Client: The target is a ribosomal protein eL8/eL30/eS12/Gadd45 domain-containing protein from Clostridia.

Target sequence: MVNNQKICGLIGLATKAGKIVAGTDACIQEIEKRNVKLLILAVDASDRTKNTFKEKCKEFNINIYEKLTINEISNSIGKSNKAVLGIKDIGFAKAMNKIINGGEMIG

Starting nanobody (VHH) sequence: QLQLQESGPGLVKPSETLSLTCTVSGGSVSGQNYYWSWIRQPPGKGLEWIGHINYLEFTKYNPSLKNRVTISVDTSKNQFSLKLSSVTAADTAVYYCARTDRQSGKIESRGQGTLVTVSS

Predicted starting complex, target first:
Amino acid sequence: MVNNQKICGLIGLATKAGKIVAGTDACIQEIEKRNVKLLILAVDASDRTKNTFKEKCKEFNINIYEKLTINEISNSIGKSNKAVLGIKDIGFAKAMNKIINGGEMIG
Amino acid sequence: QLQLQESGPGLVKPSETLSLTCTVSGGSVSGQNYYWSWIRQPPGKGLEWIGHINYLEFTKYNPSLKNRVTISVDTSKNQFSLKLSSVTAADTAVYYCARTDRQSGKIESRGQGTLVTVSS
């Protein structure tokens, strides 16, 4: 929960910096151009979408973060119905990963 | 062309932290296609995978060691490091750093190894 808020904040900053790509077809194109450093995949995306991107990211050695919902991803970039987001900047990707690795369940 | 060289103290006291650095030349630790791995071989035993780190600094550790292991990378020095805390005599081993291909899982390059002895 707290980690999701921090990740969405970074997504918002990356969006303002012009360092993201959103949507299925656009993300596939940018992955094939080797511009995507981290893929954000909605937990509530369809199985077809999940399988497509898991296979594509394995092929191109791209890590996937699969913790956010469609609504969380979409709201963080000011859009609707976006199940997939590509982070095109290594600095933003590393920053997001640092939050991911530092986040454990409060227990 | 690619070379990996381990460095660090060869003797560590029980309960202290073992700390090693791998210096990479002829390649970059920022490469997306690789894992940067630590492996060890205790005397008279086989190789044991300790863990690895990738281009985004994601780490994965051997479950038997994970509570004591930290692997990190310093891209400015083209190095990656191992810290193993609370060592005992069972941690005496030859330690190797390695580059592992992400697709095949194979060790492509390995350092010469460095013996670390845990002793009073």
């Amino acid at each position: 929960m707290v980690n999701n808020q921090k990740i969405c904040g970074l997504i918002g900053l990356a969006t303002k910096a012009g360092k993201i790509v959103a949507g299925t077809d656009a993300c596939i194109q940018e992955i094939e151009k080797r511009n995507v450093k981290l893929l954000i995949l909605a937990v509530d995306a369809s199985d077809r979408t999940k399988n497509t991107f898991k296979e594509k990211c394995k092929e191109f050695n791209i890590n996937i973060y699969e913790k956010l919902t469609i609504n969380e991803i979409s709201n963080s970039i000011g859009k609707s119905n976006k199940a997939v987001l590509g982070i095109k900047d290594i600095g933003f990707a590393k920053a997001m990963n640092k939050i991911i690795n530092g986040g454990e369940m409060i227990g | 062309q690619l070379q990996l060289q381990e460095s660090g103290p060869g003797l560590v006291k029980p309960s202290e932290t073992l700390s090693l650095t791998c210096t990479v030349s002829g390649g970059s630790v920022s490469g997306q296609n690789y894992y940067w791995s630590w492996i060890r071989q205790p005397p008279g035993k086989g190789l044991e995978w300790i863990g690895h780190i990738n281009y985004l600094e994601f780490t994965k550790y051997n479950p038997s060691l994970k509570n004591r292991v930290t692997i990190s990378v310093d891209t400015s020095k083209n190095q990656f490091s191992l810290k193993l805390s609370s060592v005992t005599a069972a941690d005496t081993a030859v330690y190797y750093c390695a580059r592992t291909d992400r697709q095949s899982g194979k060790i492509e390059s390995r350092g010469q190894g460095t013996l670390v002895t845990v002793s009073s």

Consultant: All the structures and outcomes here are computed predictions, and none has been checked by experiment.

Client: Numbering each chain sequentially, the first mutant is R102Y, in the binder's CDR3. How does it fare?

Consultant: R102 lies against target N61 and hydrogen bonds to its backbone and to target N63. Tyrosine is predicted to be strongly deleterious, and no reliable binding pose emerges. A rigid ring probably cannot stand in for arginine's long reach and multiple hydrogen bond donors. The starting sequence remains the working design.

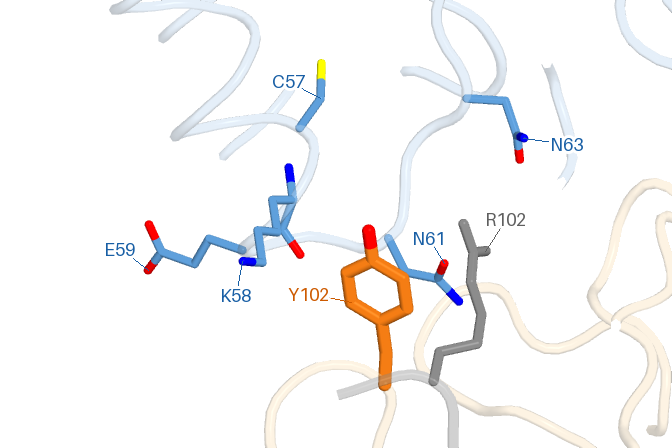
R102Y is shown with the old side chain in gray, the new one in orange, and target residues including N61 and N63 in blue. Dashes in these pictures mark polar contacts in a single prediction; the text counts only contacts that most of the models share.

Client: What about L56F in CDR2 with Q103N in CDR3?

Consultant: L56 touches target N63 and A93, and its backbone bonds to N97. Q103 hydrogen bonds to the target backbone at K58 and E59 and rests against N61. The pair brings a large predicted loss, with no dependable pose. The ring may be too bulky or the asparagine too short, but their effects cannot be separated.

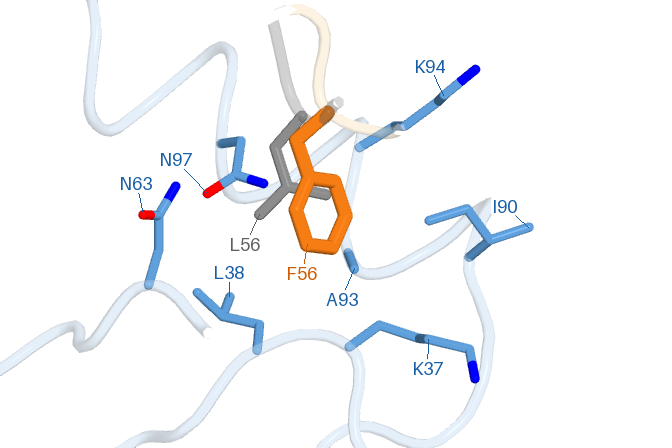
L56F is shown among target residues including N63, A93 and N97.

Client: And Y55H with F58K, both in CDR2?

Consultant: Y55 hydrogen bonds to the backbone of target K37 and N63 and touches I90, while binder F58 lies against target N63 and N97. This mutant is a far poorer predicted binder and cannot be placed with confidence. Histidine may fall short of tyrosine's partners, and lysine may be unwelcome on a lysine-rich surface.

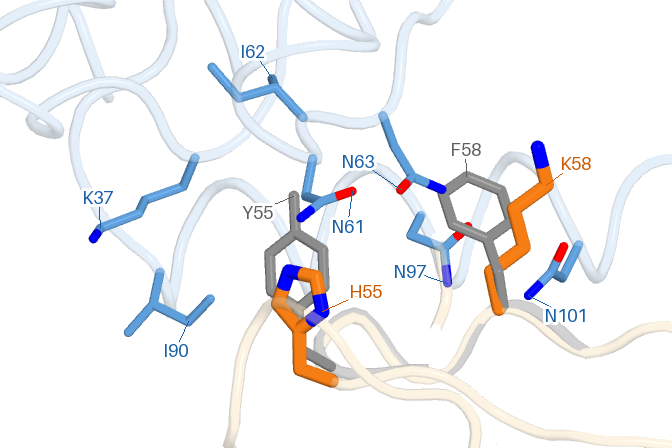
Y55H and F58K are laid onto the earlier design's pose, near target K37, N63, I90 and N97.

Client: What does S30E do in CDR1?

Consultant: S30 has no steady contact with the target. The substitution is predicted to be beneficial and enters the working design. E30 forms a salt bridge with target K94, which probably outweighs the loss of the contact between binder Y55 and target I90.

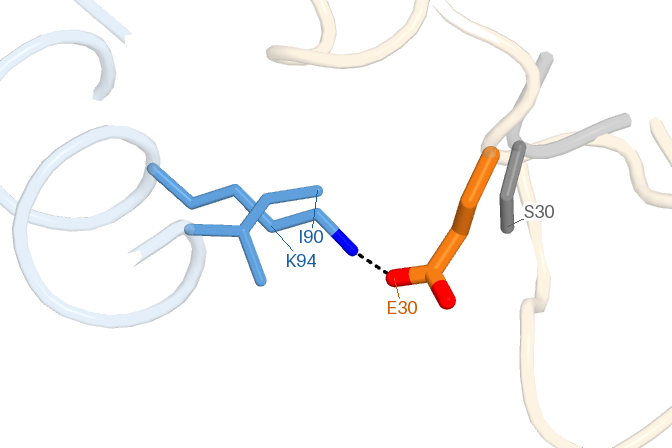
S30E is shown beside target I90 and K94.

Client: How about L56I and F58L in CDR2?

Consultant: In the working design, L56 touches target L38, N63, A93 and N97, and binder F58 meets N63 and N97. Together the substitutions give a predicted gain, and both are carried forward. I56 keeps the backbone bond to target N97, leaves L38 and adds K94 and M105, while binder L58 touches only N97. Isoleucine's branching may fit better against the target helix, though neither substitution can be credited alone.

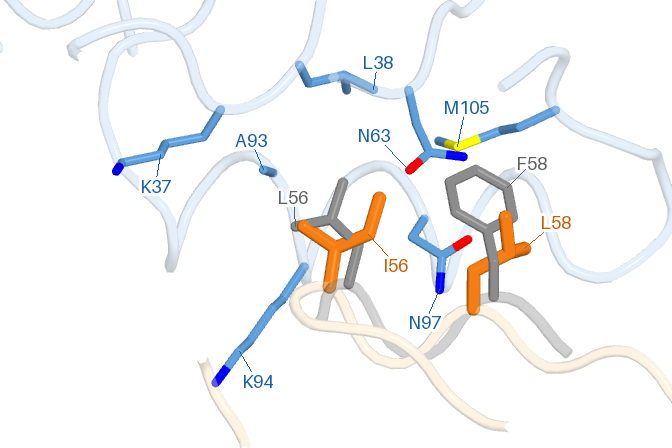
L56I and F58L are shown with target residues including N63, A93, K94, N97 and M105.

Client: What happens with E57D in CDR2 and R102S in CDR3?

Consultant: E57 lies against target K94, forms a salt bridge with it and bonds through its backbone to N97. R102 links target N61 and N63. The mutant is predicted to be very harmful. D57 keeps only a packing contact with K94, and S102 only a hydrogen bond to N61. Both side chains are shorter, so lost reach is a plausible cause at either site.

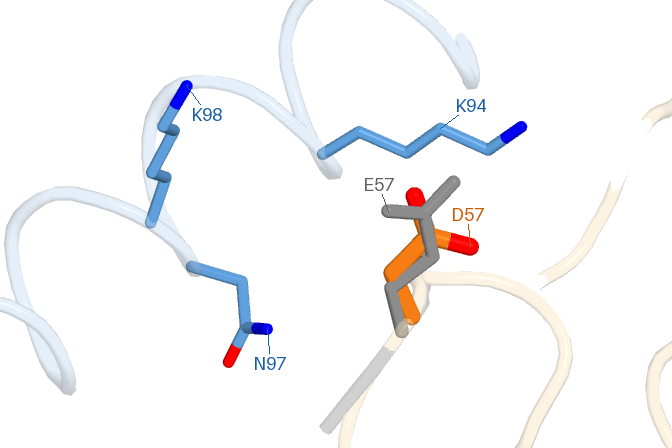
E57D is shown near target K94, N97 and K98.

Client: And G31N with N33D, in CDR1?

Consultant: G31 makes no lasting target contact, and N33 hydrogen bonds to target N61. This is a better predicted binder, so both substitutions join the working design. D33 keeps that bond and adds a salt bridge with target R34, while N31 still has no steady partner. Binder E30 now leans on target K94, and binder Q32 trades packing against N61 for a hydrogen bond to target K37. The new charge pair is a likely contributor, but N31 could also affect the loop's shape.

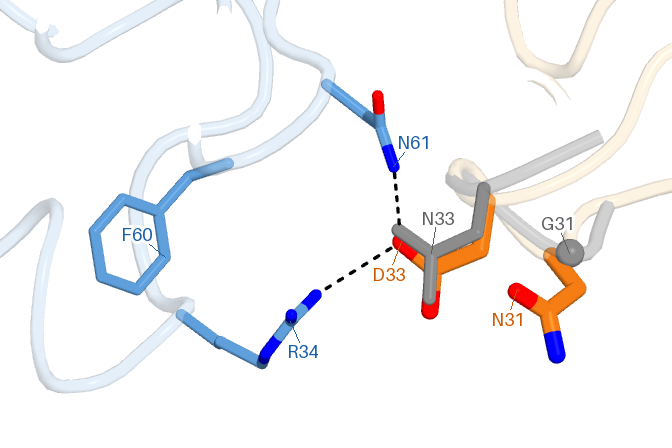
N33D and G31N are shown with target R34, F60 and N61.

Client: What about Y55D in CDR2?

Consultant: Y55 now rests against target K37 and still bonds to the backbone of K37 and N63. Aspartate gives a predicted loss. D55 only grazes target I90 and K94, and binder E30 and I56 both stop packing against K94. Aspartate is probably too short to reach the backbone groups that tyrosine engages.

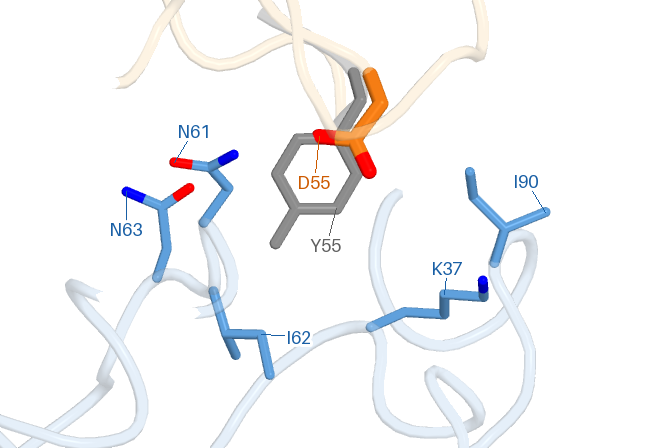
Y55D is shown with target residues including K37, N63 and I90.

Client: How does E30D compare, in CDR1?

Consultant: E30 touches target I90 and K94 and forms the salt bridge with K94. The substitution is predicted to be neutral, and the working design keeps E30. D30 retains the bridge and the I90 contact, which suggests that the extra packing against K94 matters little.

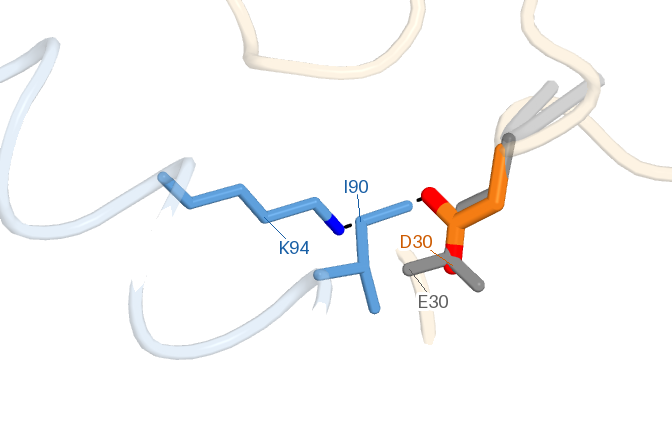
E30D is shown beside target I90 and K94.

Client: Suppose Y55M in CDR2 is combined with Q103K in CDR3?

Consultant: Y55 holds the target backbone at K37 and N63. Q103 does so at K58 and E59, and also touches and hydrogen bonds to N61. The combination is predicted to be deleterious. M55 simply rests on target I90, while K103 touches E59 and N61 but bonds only to the E59 backbone. Other contacts shift too, including loss of the bond from binder Q32 to target K37. Methionine has no hydroxyl and lysine no amide, so missing hydrogen bonds at either site may be responsible.

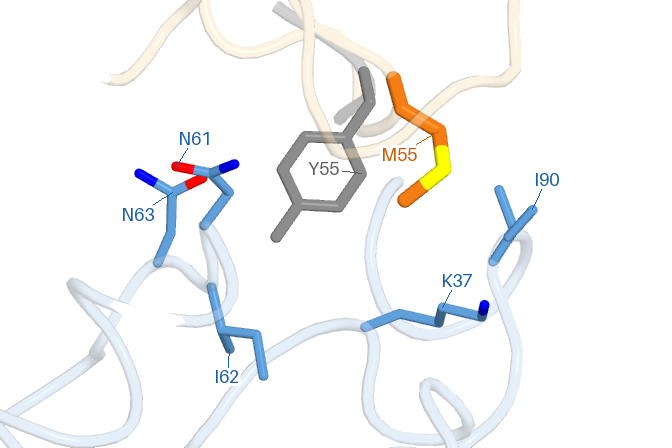
Y55M is shown near target residues including K37, N63 and I90.

Client: What does I56V do on its own?

Consultant: This CDR2 isoleucine sits against target N63, A93, K94 and N97. The predicted loss is large. V56 keeps A93 and N97, including the backbone bond, but loses N63 and K94, and binder N54 no longer hydrogen bonds to target N63. Valine is just one carbon smaller, so a close fit here seems to support the neighbouring contacts as well.

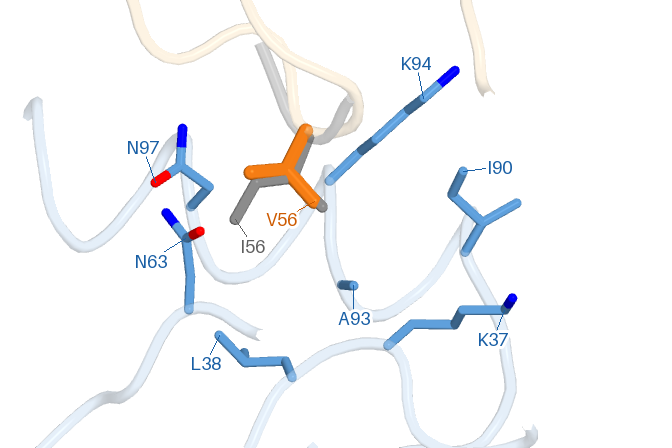
I56V is shown among target residues including N63, A93, K94 and N97.

Client: And E30N, back in CDR1?

Consultant: E30 has its salt bridge with target K94 and touches both K94 and I90. Asparagine is predicted to be harmless but no improvement, so E30 stays. N30 touches I90 and hydrogen bonds to K94. Since glutamate, aspartate and asparagine fare alike and serine does less well, the position seems to need a polar group that reaches K94, charged or not.

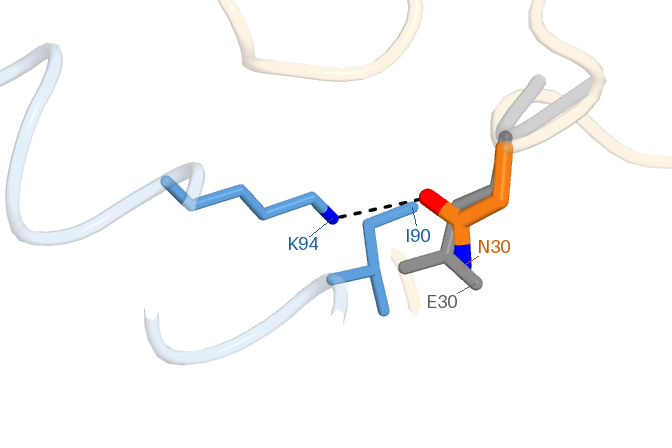
E30N is shown next to target I90 and K94.

Client: What about Y55Q with L58E, in CDR2?

Consultant: Y55 bonds to the backbone of target K37 and N63, and binder L58 touches target N97. The result is a much poorer predicted binder. Q55 only rests against target I90, and E58 hydrogen bonds to target N63. Binder E30, Q32 and I56 each lose a contact as well. Glutamine apparently cannot replace tyrosine's backbone bonds, although the new charge at position 58 may share the blame.

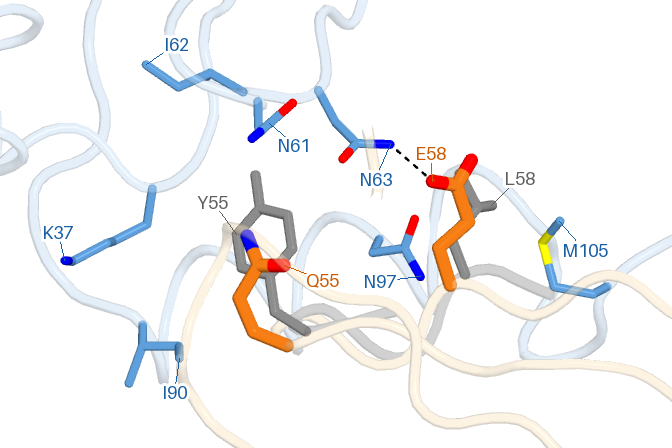
Y55Q and L58E are shown with target residues including K37, N63, I90 and N97.

Client: How do Q32F and D33Q fare in CDR1?

Consultant: Q32 hydrogen bonds to target K37 and the backbone of F60, while binder D33 pairs with target R34 and bonds to N61. This mutant is predicted to be strongly deleterious and yields no trustworthy pose. Phenylalanine cannot make those side-chain hydrogen bonds, and glutamine lacks the charge for a salt bridge. Either could matter.

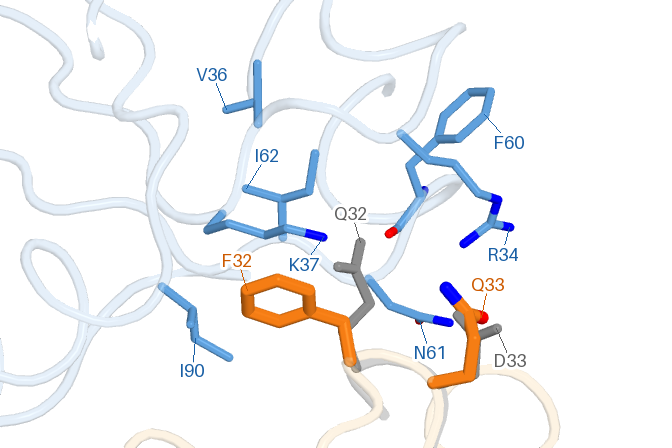
Q32F and D33Q are laid onto the earlier design's pose, near target R34, K37, F60 and N61.

Client: And I56V in CDR2 together with R102Q in CDR3?

Consultant: I56 contacts target N63, A93, K94 and N97, and R102 bonds to target N61 and N63. A large predicted loss follows. V56 merely brushes the target, and Q102 touches N61 but bonds to the backbone of target K58 instead. Binder Q32 and Y55 gain contacts with N61, while binder D33 and N54 lose their hydrogen bonds, suggesting a shifted interface. I56V alone is already predicted to be very harmful, so the share due to R102Q is unclear.

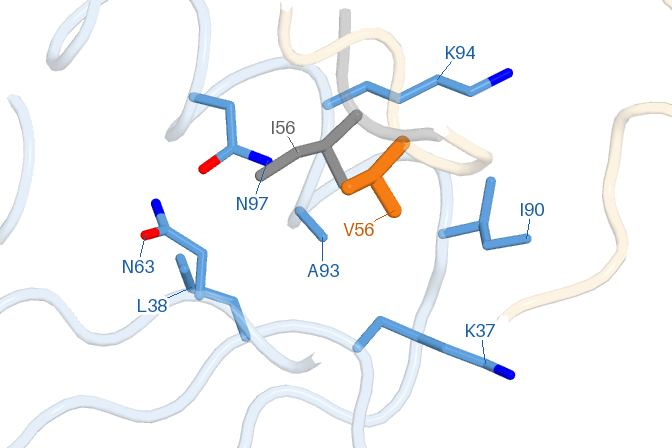
I56V is shown with target residues including K37, I90, A93, K94 and N97.

Client: What happens with L58F in CDR2 and Q103R in CDR3?

Consultant: Binder L58 touches target N97, and Q103 bonds to target K58, E59 and N61. The pair is predicted to be harmful. The restored phenylalanine still meets N97, but R103 only skims the glutamine's partners. Binder Q32 loses its bond to target K37, while binder E57 regains its backbone bond to N97. The contacts hint that arginine fits poorly here, though no mutant isolates it.

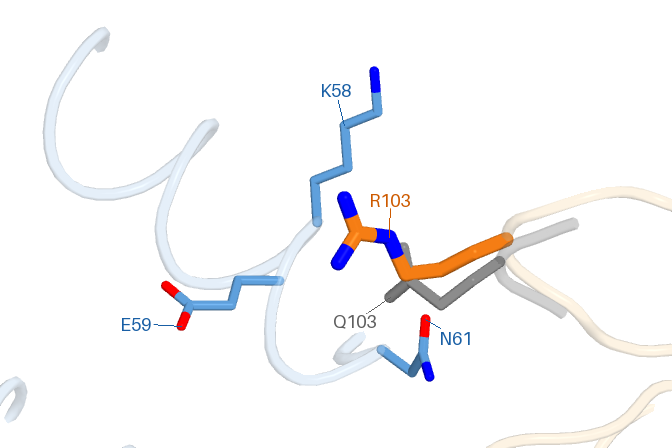
Q103R is shown beside target K58, E59 and N61.

Client: What about D33Q in CDR1 with E57Q in CDR2?

Consultant: D33 forms a salt bridge with target R34 and bonds to N61, and binder E57 forms a salt bridge with target K94. This is a poorer predicted binder. Both bridges vanish: Q33 hardly reaches N61, and Q57 makes only a backbone bond to target N97. Binder Q32 also switches its bonds to the backbone of target V36 and N61. Removing acids that face basic residues is the likely cost.

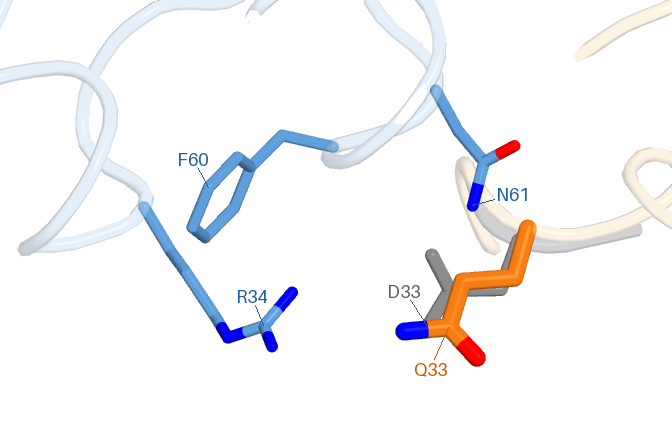
D33Q is shown with target R34, F60 and N61.

Client: And E30F in CDR1 with E57T in CDR2?

Consultant: Both glutamates lie against target K94 and form salt bridges with it, and E30 also touches target I90. The predicted loss is large, and no convincing pose is found. K94 presumably loses both charged partners at once, though the bulk of phenylalanine could also interfere.

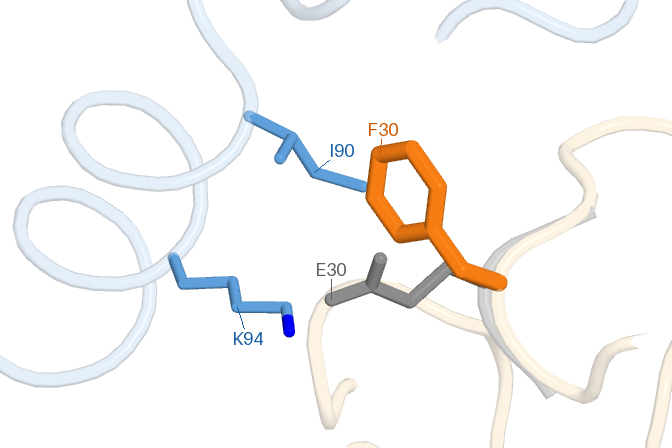
E30F is laid onto the earlier design's pose, beside target I90 and K94.

Client: Which design ranks highest overall?

Consultant: The working design carrying S30E, G31N, N33D, L56I and F58L. It is a far better predicted binder than the start, and its interface is modelled with confidence.

Its sequence is: QLQLQESGPGLVKPSETLSLTCTVSGGSVENQDYYWSWIRQPPGKGLEWIGHINYIELTKYNPSLKNRVTISVDTSKNQFSLKLSSVTAADTAVYYCARTDRQSGKIESRGQGTLVTVSS

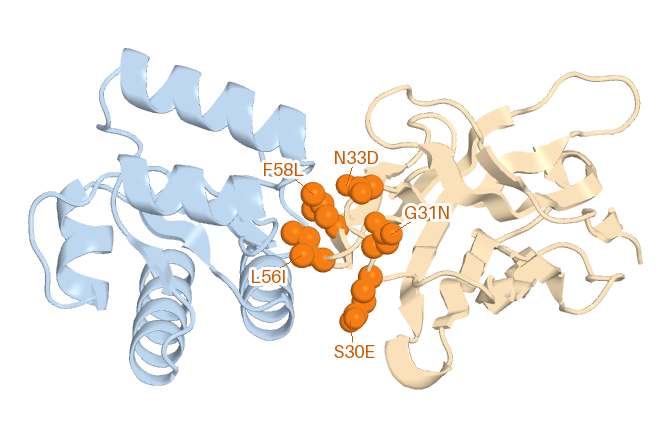
The whole final complex is shown with the target in pale blue, the binder in pale orange and the side chains that differ from the start as orange spheres.

Client: So what does this target want from a binder?

Consultant: The predictions favor hydrogen bonds to target N61, N63 and the exposed backbone nearby. On the binder, that means tyrosine at 55, arginine at 102 and glutamine at 103, supported by Q32 and N54. The evidence is firmest for Y55 and R102, where single substitutions give predicted losses. Q32 and Q103 change only alongside other residues, and N54 is never varied.

Against the target helix bearing A93, K94 and N97, they favor a closely fitting isoleucine at binder position 56, with leucine at 58 as its companion. They also favor partners for the target's basic residues: binder D33 for R34, and binder E57 and E30 for K94, which also hydrogen bonds to the binder's framework T75. Position 30 is tolerant, accepting aspartate or asparagine about equally well.

The predictions argue against trimming I56 to valine, replacing Y55 or R102, and removing the binder's interface acids in pairs. Aromatic rings at binder positions 30, 32 and 56 also accompany large predicted losses, although each comes with a second substitution.